Sequence changes in an antibody Fv against ArsD

The target is the arsenite efflux transporter metallochaperone ArsD from an unclassified Clostridium.

Target sequence: MISVEIFETVTCCSGGLDKELLRVSSAINNLKQEGIAITRHNLSKDPQAFIDNKIINEYIQANGIEDLPITIVNDKIVKLDQYPTLSDFSEWFEITIDASSEESSGEGCSCGCK

Starting Fv, numbered sequentially along each chain: VH: QVQLQQSGPGLVKPSQTLSLTCTVAGGSISSRNYYWSWIRQPAGKGLEWIGRIYHSGSTDYNPSLKSRVTISVDTSKNQFSLRLSSVTAEDTAVYYCARDRYARKDNIYYMDVWGKGTTVTVSS VL: AIRMTQSPSSLSASVGDRVTITCQASQDIDVFLNWYQQKPGKAPKLLIYVVVFLATGVPSRFSGSGFGTDFTFTISSLQPEDIATYYCQQTYSDSATFGQGTKLEIK

A model of the two together, with the target as the first chain:
Amino acid sequence: MISVEIFETVTCCSGGLDKELLRVSSAINNLKQEGIAITRHNLSKDPQAFIDNKIINEYIQANGIEDLPITIVNDKIVKLDQYPTLSDFSEWFEITIDASSEESSGEGCSCGCK
Amino acid sequence: QVQLQQSGPGLVKPSQTLSLTCTVAGGSISSRNYYWSWIRQPAGKGLEWIGRIYHSGSTDYNPSLKSRVTISVDTSKNQFSLRLSSVTAEDTAVYYCARDRYARKDNIYYMDVWGKGTTVTVSS
Amino acid sequence: AIRMTQSPSSLSASVGDRVTITCQASQDIDVFLNWYQQKPGKAPKLLIYVVVFLATGVPSRFSGSGFGTDFTFTISSLQPEDIATYYCQQTYSDSATFGQGTKLEIK
């Protein structure tokens, strides 16, 4: 069983268009429809998760928050300062993901963007 | 191992300009990861944020003080400074400089290194 | 300007007690909140940033929680060296604001 957790920062609107966030959100929604769940933790919505996960907590204590988003697969950090790609999801779950499925669930930006 | 070394006079007469300098040792003031802040504290009272400066010269000031405050940076000397004009006894306080860690992607600030403080008395 | 109100203004507790301090913002500040400790005669020291993250070298007995307008700072088991005044700070706006402080004493 593959465990994938994505730890996301507060600012989804950090000055650039978050096309990567939209693509990832669409892919996660499609995986959910196939019975595959990826856990997402947003710092605004779930700050306690960043303390409860020993791996992320230790990383942030040493390095700060600048490298969010961070992805953990089976208790190992595999992505820093970027979201997983569609290829990453395909490899981890041994499936084919349709790149045309970019539609977001609407979780793109919930912060007070400037 | 960044340290903030404060300098400036501890006694200022009313109506004069208070001028303080903070020198950054063991690091560069010209980092994109940091703002440089001034905070003050009257005896027995709480902390009052004065303002901050980026190495480019960009500033943010406390609105209640901004008509009297100028914060400046001299990157060649690795220093930033506070000027507070037209001082009164109400400006008597301990003045701190601080390094304000700046997470640019998130617009997050936190003051992770502080100077030891300079006691400034405004006395006639 | 965003006002930050701490409660209580002062408290006394015994060694080993769980201590809780609250901070309330006059408007929604998301998680843009830090906690500082100031021991008598010393400069403030960062304890917690972004509500929950411990600064380097800060013991695990310190913790924070909250979101929006209501924030909590906790010492799980009070130690003698925790005698200090504690300040919250919002950084949501371009003009940071500190709470008025909470003075903590040992009984």
């Amino acid at each position: 069983m593959i465990s994938v957790e994505i730890f996301e920062t507060v600012t989804c609107c950090s000055g650039g268009l978050d096309k990567e966030l939209l693509r990832v959100s669409s892919a996660i929604n499609n995986l959910k429809q196939e019975g595959i769940a990826i856990t997402r933790h947003n710092l605004s919505k779930d700050p306690q998760a960043f303390i409860d996960n020993k791996i992320i907590n230790e990383y942030i204590q040493a390095n700060g928050i600048e490298d969010l988003p961070i992805t953990i697969v089976n208790d190992k950090i595999v992505k820093l300062d970027q979201y997983p790609t569609l290829s990453d999801f395909s490899e981890w779950f041994e499936i084919t993901i349709d790149a045309s499925s970019e539609e977001s669930s609407g979780e793109g930006c919930s912060c007070g963007c400037k | 191992q960044v340290q903030l070394q404060q300098s400036g006079p501890g006694l200022v007469k009313p109506s004069q300009t208070l001028s303080l300098t903070c020198t950054v040792a063991g690091g560069s003031i010209s980092s994109r990861n940091y703002y440089w802040s001034w905070i003050r504290q009257p005896a027995g009272k709480g902390l009052e944020w004065i303002g901050r400066i980026y190495h480019s010269g960009s500033t943010d000031y406390n609105p209640s003080l901004k008509s009297r405050v100028t914060i400046s940076v001299d990157t060649s000397k690795n220093q930033f400074s506070l000027r507070l004009s037209s001082v009164t006894a109400e400006d008597t306080a301990v003045y701190y400089c601080a390094r304000d860690r700046y997470a640019r992607k998130d617009n997050i600030y936190y003051m992770d290194v502080w100077g030891k403080g300079t006691t400034v008395t405004v006395s006639s | 300007a965003i006002r930050m109100t701490q409660s209580p203004s002062s408290l006394s507790a015994s060694v080993g007690d769980r201590v809780t301090i609250t901070c309330q913002a006059s408007q929604d500040i998301d998680v843009f909140l830090n906690w500082y400790q100031q021991k008598p005669g010393k400069a403030p020291k960062l304890l917690i940033y972004v509500v929950v993250f411990l600064a380097t070298g800060v013991p695990s007995r310190f913790s924070g929680s909250g979101f929006g307008t209501d924030f909590t700072f906790t010492i799980s088991s009070l130690q003698p060296e925790d005698i200090a005044t504690y300040y919250c700070q919002q950084t949501y706006s371009d003009s940071a604001t500190f709470g008025q402080g909470t003075k903590l004493e040992i009984k």

All structures here are predicted, and each change's effect is inferred from a computed interface score rather than measured.

Trial 1. Changing Y to W at position H:110 is predicted to strengthen binding (H: and L: mark the binder's heavy and light chains; target residues have no prefix). The tyrosine, in CDR-H3, has no consistent partner, whereas the larger indole reaches I65, probably burying more hydrophobic surface. Elsewhere, H:N107 and L:T91 gain backbone hydrogen bonds to K114, and L:F67 leaves S44. This becomes the current lead.

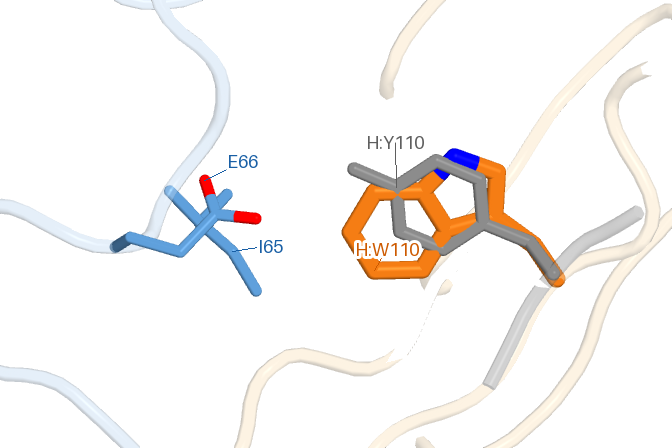
Y to W at H:110 near I65 and E66, with the old side chain gray, the new one orange and target residues blue. In every panel, a dashed line is a polar contact in that particular model; the text counts only contacts that most of the models share.

Trial 2. With Y to W at position L:92, predicted binding is about the same. The CDR-L3 tyrosine only grazes G112 and K114, while tryptophan lies against K114 and makes a backbone hydrogen bond to it. The closer contact brings no evident benefit, so tyrosine stays.

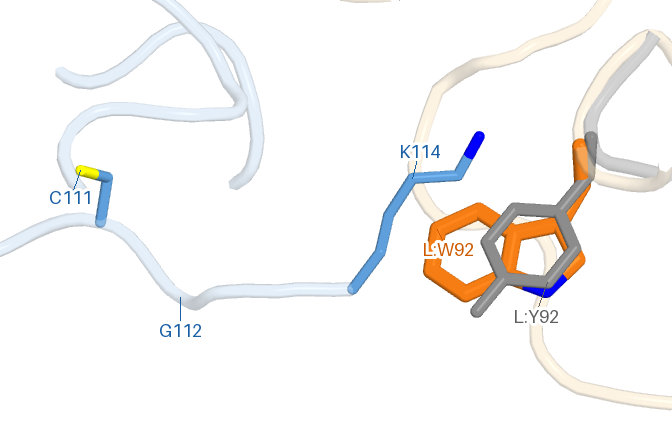
Y to W at L:92, beside target C111, G112 and K114.

Trial 3. A to K at position H:103, in CDR-H3, leaves expected affinity essentially unchanged. Alanine touches I65; lysine extends to E66 and L68 as well, hydrogen bonding to the L68 backbone. However, H:K105 loses its bonds to the E66 and L68 backbone and its salt bridge with D81. One lysine seems to displace the other, and the change is not kept.

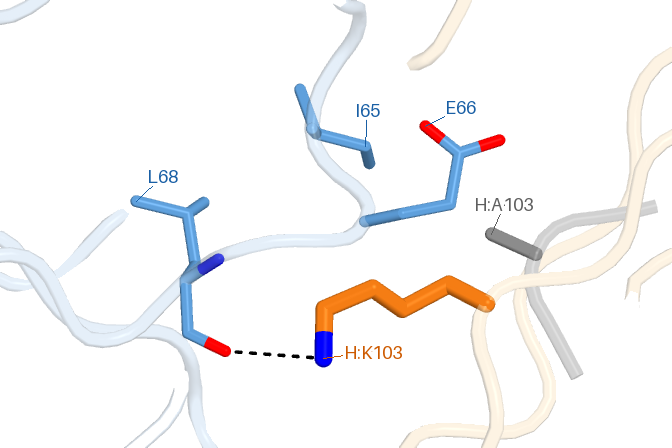
A to K at H:103, with target I65, E66 and L68.

Trial 4. Together, D to F at position H:106, N to D at H:107 and Y to W at L:92 are predicted to weaken binding greatly. In CDR-H3, H:F106 gives up the T9 hydrogen bond and V10 contact to lie against T9, I65 and L68. H:D107 adds a salt bridge to K114, and L:W92 meets C113 and K114. Meanwhile H:R101 and H:K105 lose hydrogen bonds to the backbone of N63 and E66, respectively, and L:V31 leaves S44. The blame cannot be divided from this trial, and all three changes are dropped.

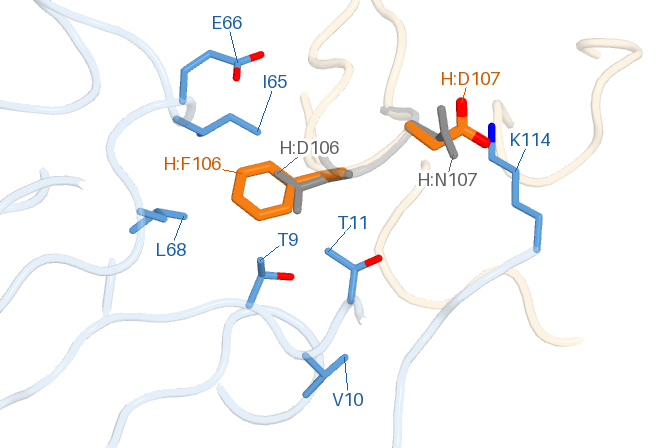
D to F at H:106 and N to D at H:107, among target residues including T9, I65, L68 and K114.

Trial 5. On its own, D to F at position H:106 is inferior to the current lead by the score. The ring again trades the T9 hydrogen bond and V10 for I65 and L68, while H:R101, H:K105 and H:N107 lose hydrogen bonds to N63, E66 and K114, respectively. A rigid, bulky ring may unsettle the surrounding loop. Aspartate stays.

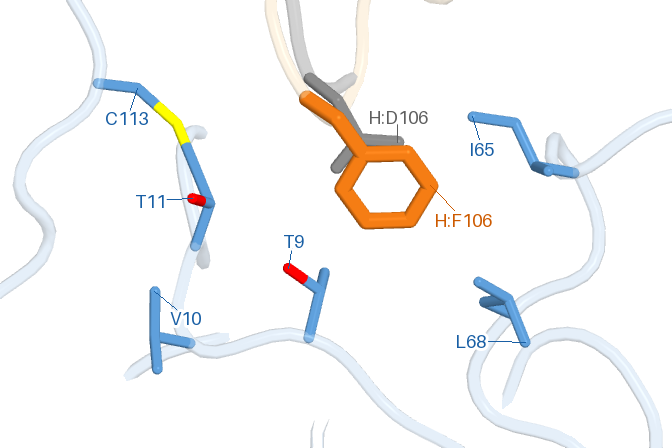
D to F at H:106, with target residues including T9, V10, I65 and L68.

Trial 6. Combining A to V at position H:103, D to F at H:106 and Y to W at L:92 is expected to reduce affinity. Valine contacts E66 instead of I65, phenylalanine takes the same partners as before, and tryptophan meets G112 and forms a backbone hydrogen bond to K114. H:R101 again loses N63. The phenylalanine is the likeliest cause, given its effect alone, and the set is discarded.

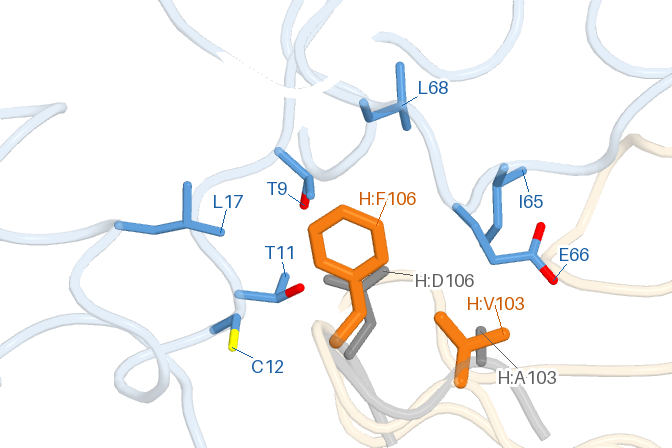
D to F at H:106 and A to V at H:103, near target T9, I65, E66 and L68.

Trial 7. Predicted binding is far weaker after F to E at position L:32. This CDR-L1 ring rests against V10 and K114; with glutamate, the Fv cannot be placed reliably. A carboxylate might in principle pair with K114, but it is presumably a poor cover for nonpolar V10. The current lead stands.

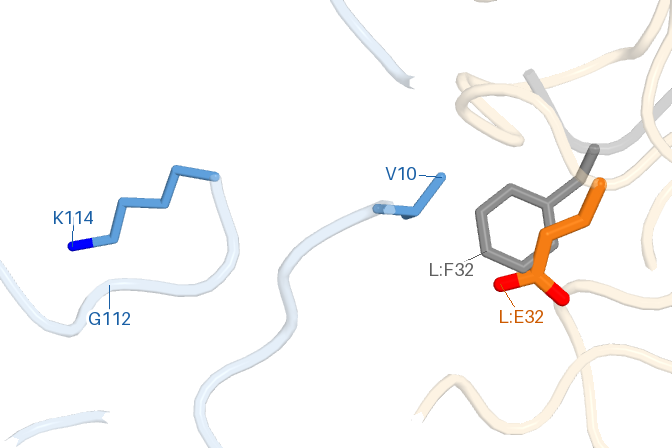
F to E at L:32, with target V10, G112 and K114.

Trial 8. Taken alone, A to V at position H:103 is predicted to boost binding. Valine keeps alanine's contact with I65 and adds E66, apparently filling space without displacing H:K105 as lysine does. L:V31 also gains P47. The bond from H:R101 to N63 disappears here too, so it seems dispensable. This variant is now the current lead.

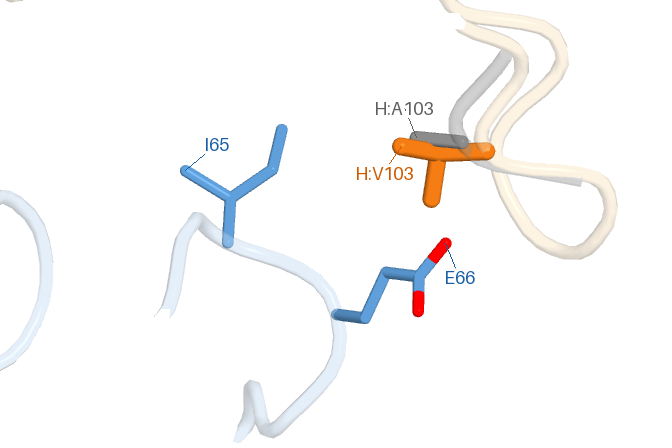
A to V at H:103, beside target I65 and E66.

Trial 9. Going from V to I at position H:103 makes little difference by the score. Isoleucine retains E66, but both it and H:I108 lose I65, while L:Y92 gains a backbone hydrogen bond to K114. The extra carbon appears merely to redistribute contacts, so valine remains.

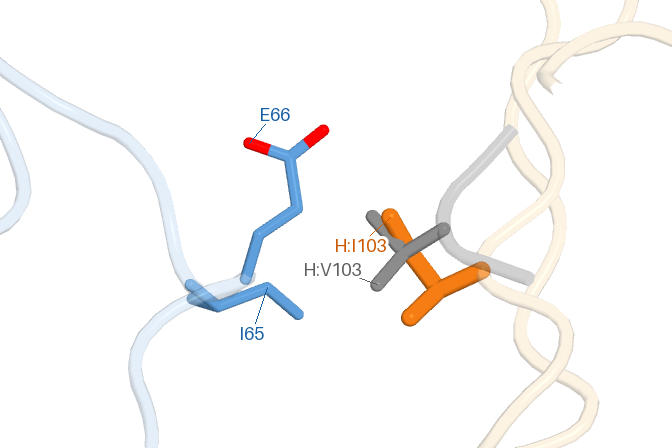
V to I at H:103, beside target I65 and E66.

Trial 10. Expected affinity holds steady with D to M at position H:106. Methionine exchanges T9 and V10 for I65 and L68, and H:I108 loses I65. The T9 hydrogen bond thus looks replaceable, suggesting that phenylalanine's problem is its shape, which a flexible side chain avoids. The current lead keeps aspartate.

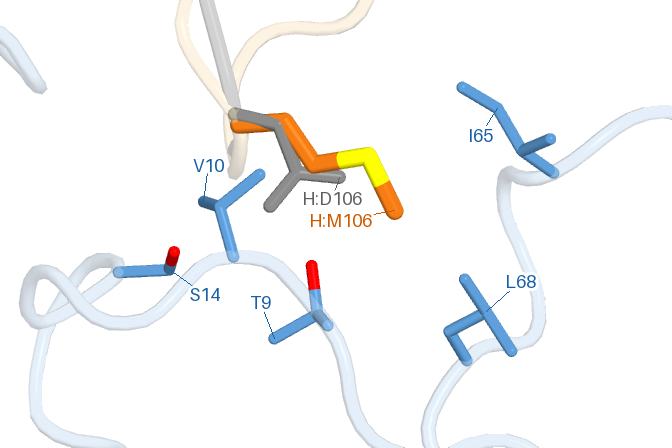
D to M at H:106, with target T9, V10, S14, I65 and L68.

Trial 11. Y to S at position L:49 is predicted to diminish binding sharply. This framework tyrosine only brushes I60, G64 and I65, yet the serine variant has no dependable bound structure. Such light contacts do not explain the loss, though the ring may support neighbouring binding loops. Tyrosine is retained.

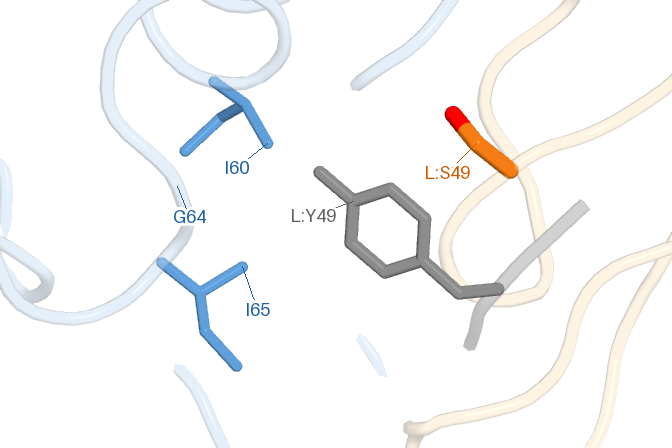
Y to S at L:49, near target I60, G64 and I65.

Trial 12. Changing F to S at position L:53 is expected to reduce affinity greatly. From CDR-L2, phenylalanine contacts a hydrophobic patch formed by L43, F50, I51, I60 and I65. Small, polar serine probably cannot cover it, and no convincing complex emerges. The change is rejected.

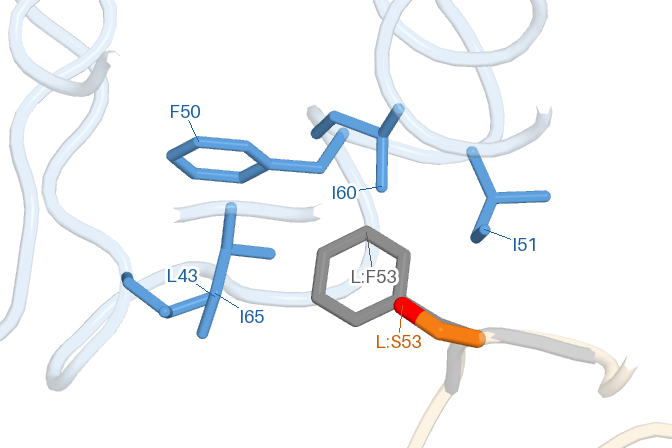
F to S at L:53, laid onto the earlier design's pose, with target L43, F50, I51, I60 and I65.

Trial 13. F to I at position L:53 is far inferior by the score. Isoleucine is nonpolar like the patch around F50, but the Fv's placement is again too uncertain to assign contacts. Hydrophobicity alone seems insufficient; the reach and flat face of the ring probably matter. Phenylalanine stays.

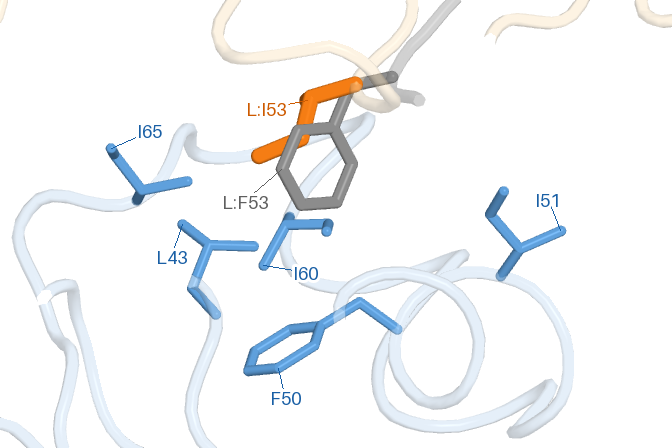
F to I at L:53, with target L43, F50, I51, I60 and I65.

Trial 14. With V to T at position L:52, predicted binding is much weaker. This CDR-L2 valine sits against the helical residues P47 and I51, and the variant yields no trustworthy arrangement. Threonine is nearly the same shape, so the likely cost is putting a hydroxyl against a nonpolar surface. Valine is kept.

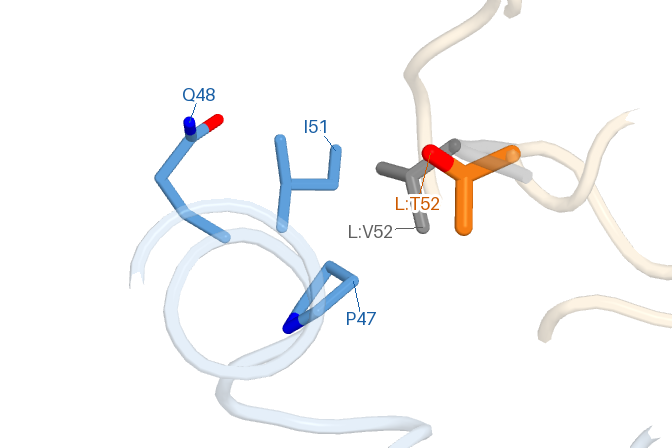
V to T at L:52, near target P47, Q48 and I51.

Trial 15. The combination of N to D at position H:107, F to W at L:32 and F to L at L:53 is predicted to weaken binding severely. In the current lead, H:N107 touches K114, L:F32 touches V10 and K114, and L:F53 covers the hydrophobic patch; their replacements cannot be located with confidence. Losing the L:53 ring is a plausible cause, though it is not isolated here. None is carried forward.

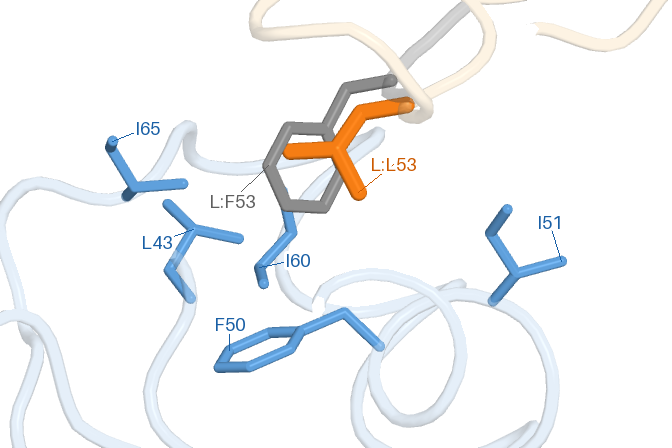
F to L at L:53, with target L43, F50, I51, I60 and I65.

Trial 16. Together, S to N at position H:31, R to K at H:101 and Y to V at H:109 are expected to enhance affinity. Lysine in CDR-H3 preserves arginine's salt bridge with E66. Neither H:31 in CDR-H1 nor H:109 in CDR-H3 contacts the target consistently, before or after. The contacts do not explain the gain, and no single change can be credited. All three enter the current lead.

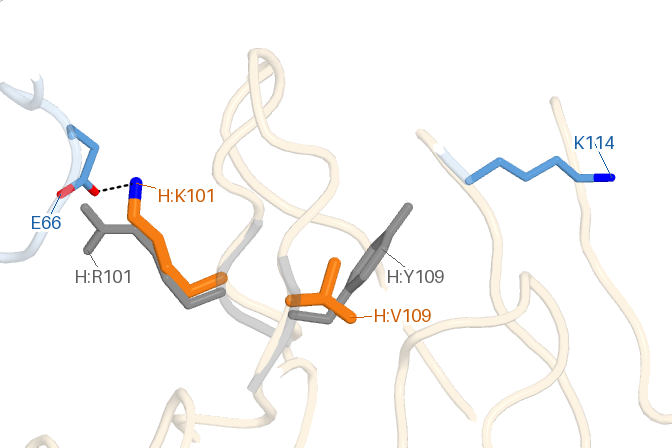
R to K at H:101 and Y to V at H:109, with target E66 and K114.

The best design overall is that of trial 16, carrying H:N31, H:K101, H:V103, H:V109 and H:W110 with the light chain unchanged. Its interface is confidently modelled, and its predicted binding is far stronger than the starting design's.

Final sequence: VH: QVQLQQSGPGLVKPSQTLSLTCTVAGGSISNRNYYWSWIRQPAGKGLEWIGRIYHSGSTDYNPSLKSRVTISVDTSKNQFSLRLSSVTAEDTAVYYCARDKYVRKDNIVWMDVWGKGTTVTVSS VL: AIRMTQSPSSLSASVGDRVTITCQASQDIDVFLNWYQQKPGKAPKLLIYVVVFLATGVPSRFSGSGFGTDFTFTISSLQPEDIATYYCQQTYSDSATFGQGTKLEIK

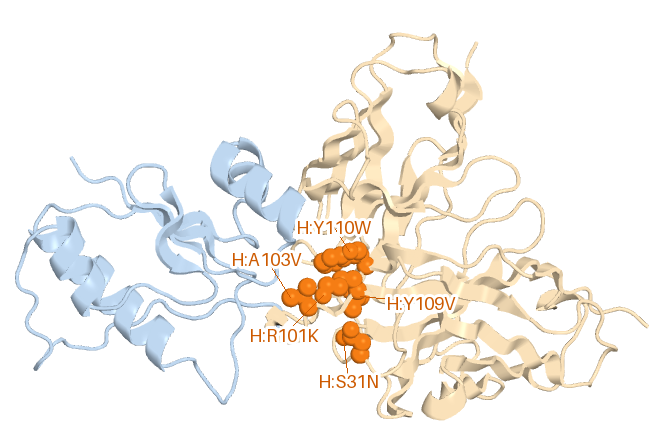
The final complex, with the target pale blue, the binder pale orange and side chains that differ from the start as orange spheres.

Against ArsD, the predictions favor well-fitted nonpolar cover from the light chain: phenylalanine at L:53 over L43, F50, I51, I60 and I65, valine at L:52 against P47 and I51, and phenylalanine at L:32 on V10. They also favor keeping tyrosine at L:49, despite its slight contact. In CDR-H3, they prefer tryptophan at H:110 against I65 and a beta-branched hydrophobic residue at H:103 beside E66.

Polar contacts surround this core in the final model: H:K101 pairs with E66, H:K105 with D81 and the backbone of E66 and L68, L:D30 with S44, and H:D106 with T9, although methionine is tolerated at H:106. The predictions argue against polar or charged replacements at the light chain's nonpolar contacts, an aliphatic substitute for the L:53 ring, and phenylalanine at H:106. Extra contacts offer little predicted benefit when they only tighten the hold on terminal K114 or displace a neighbour's existing interactions.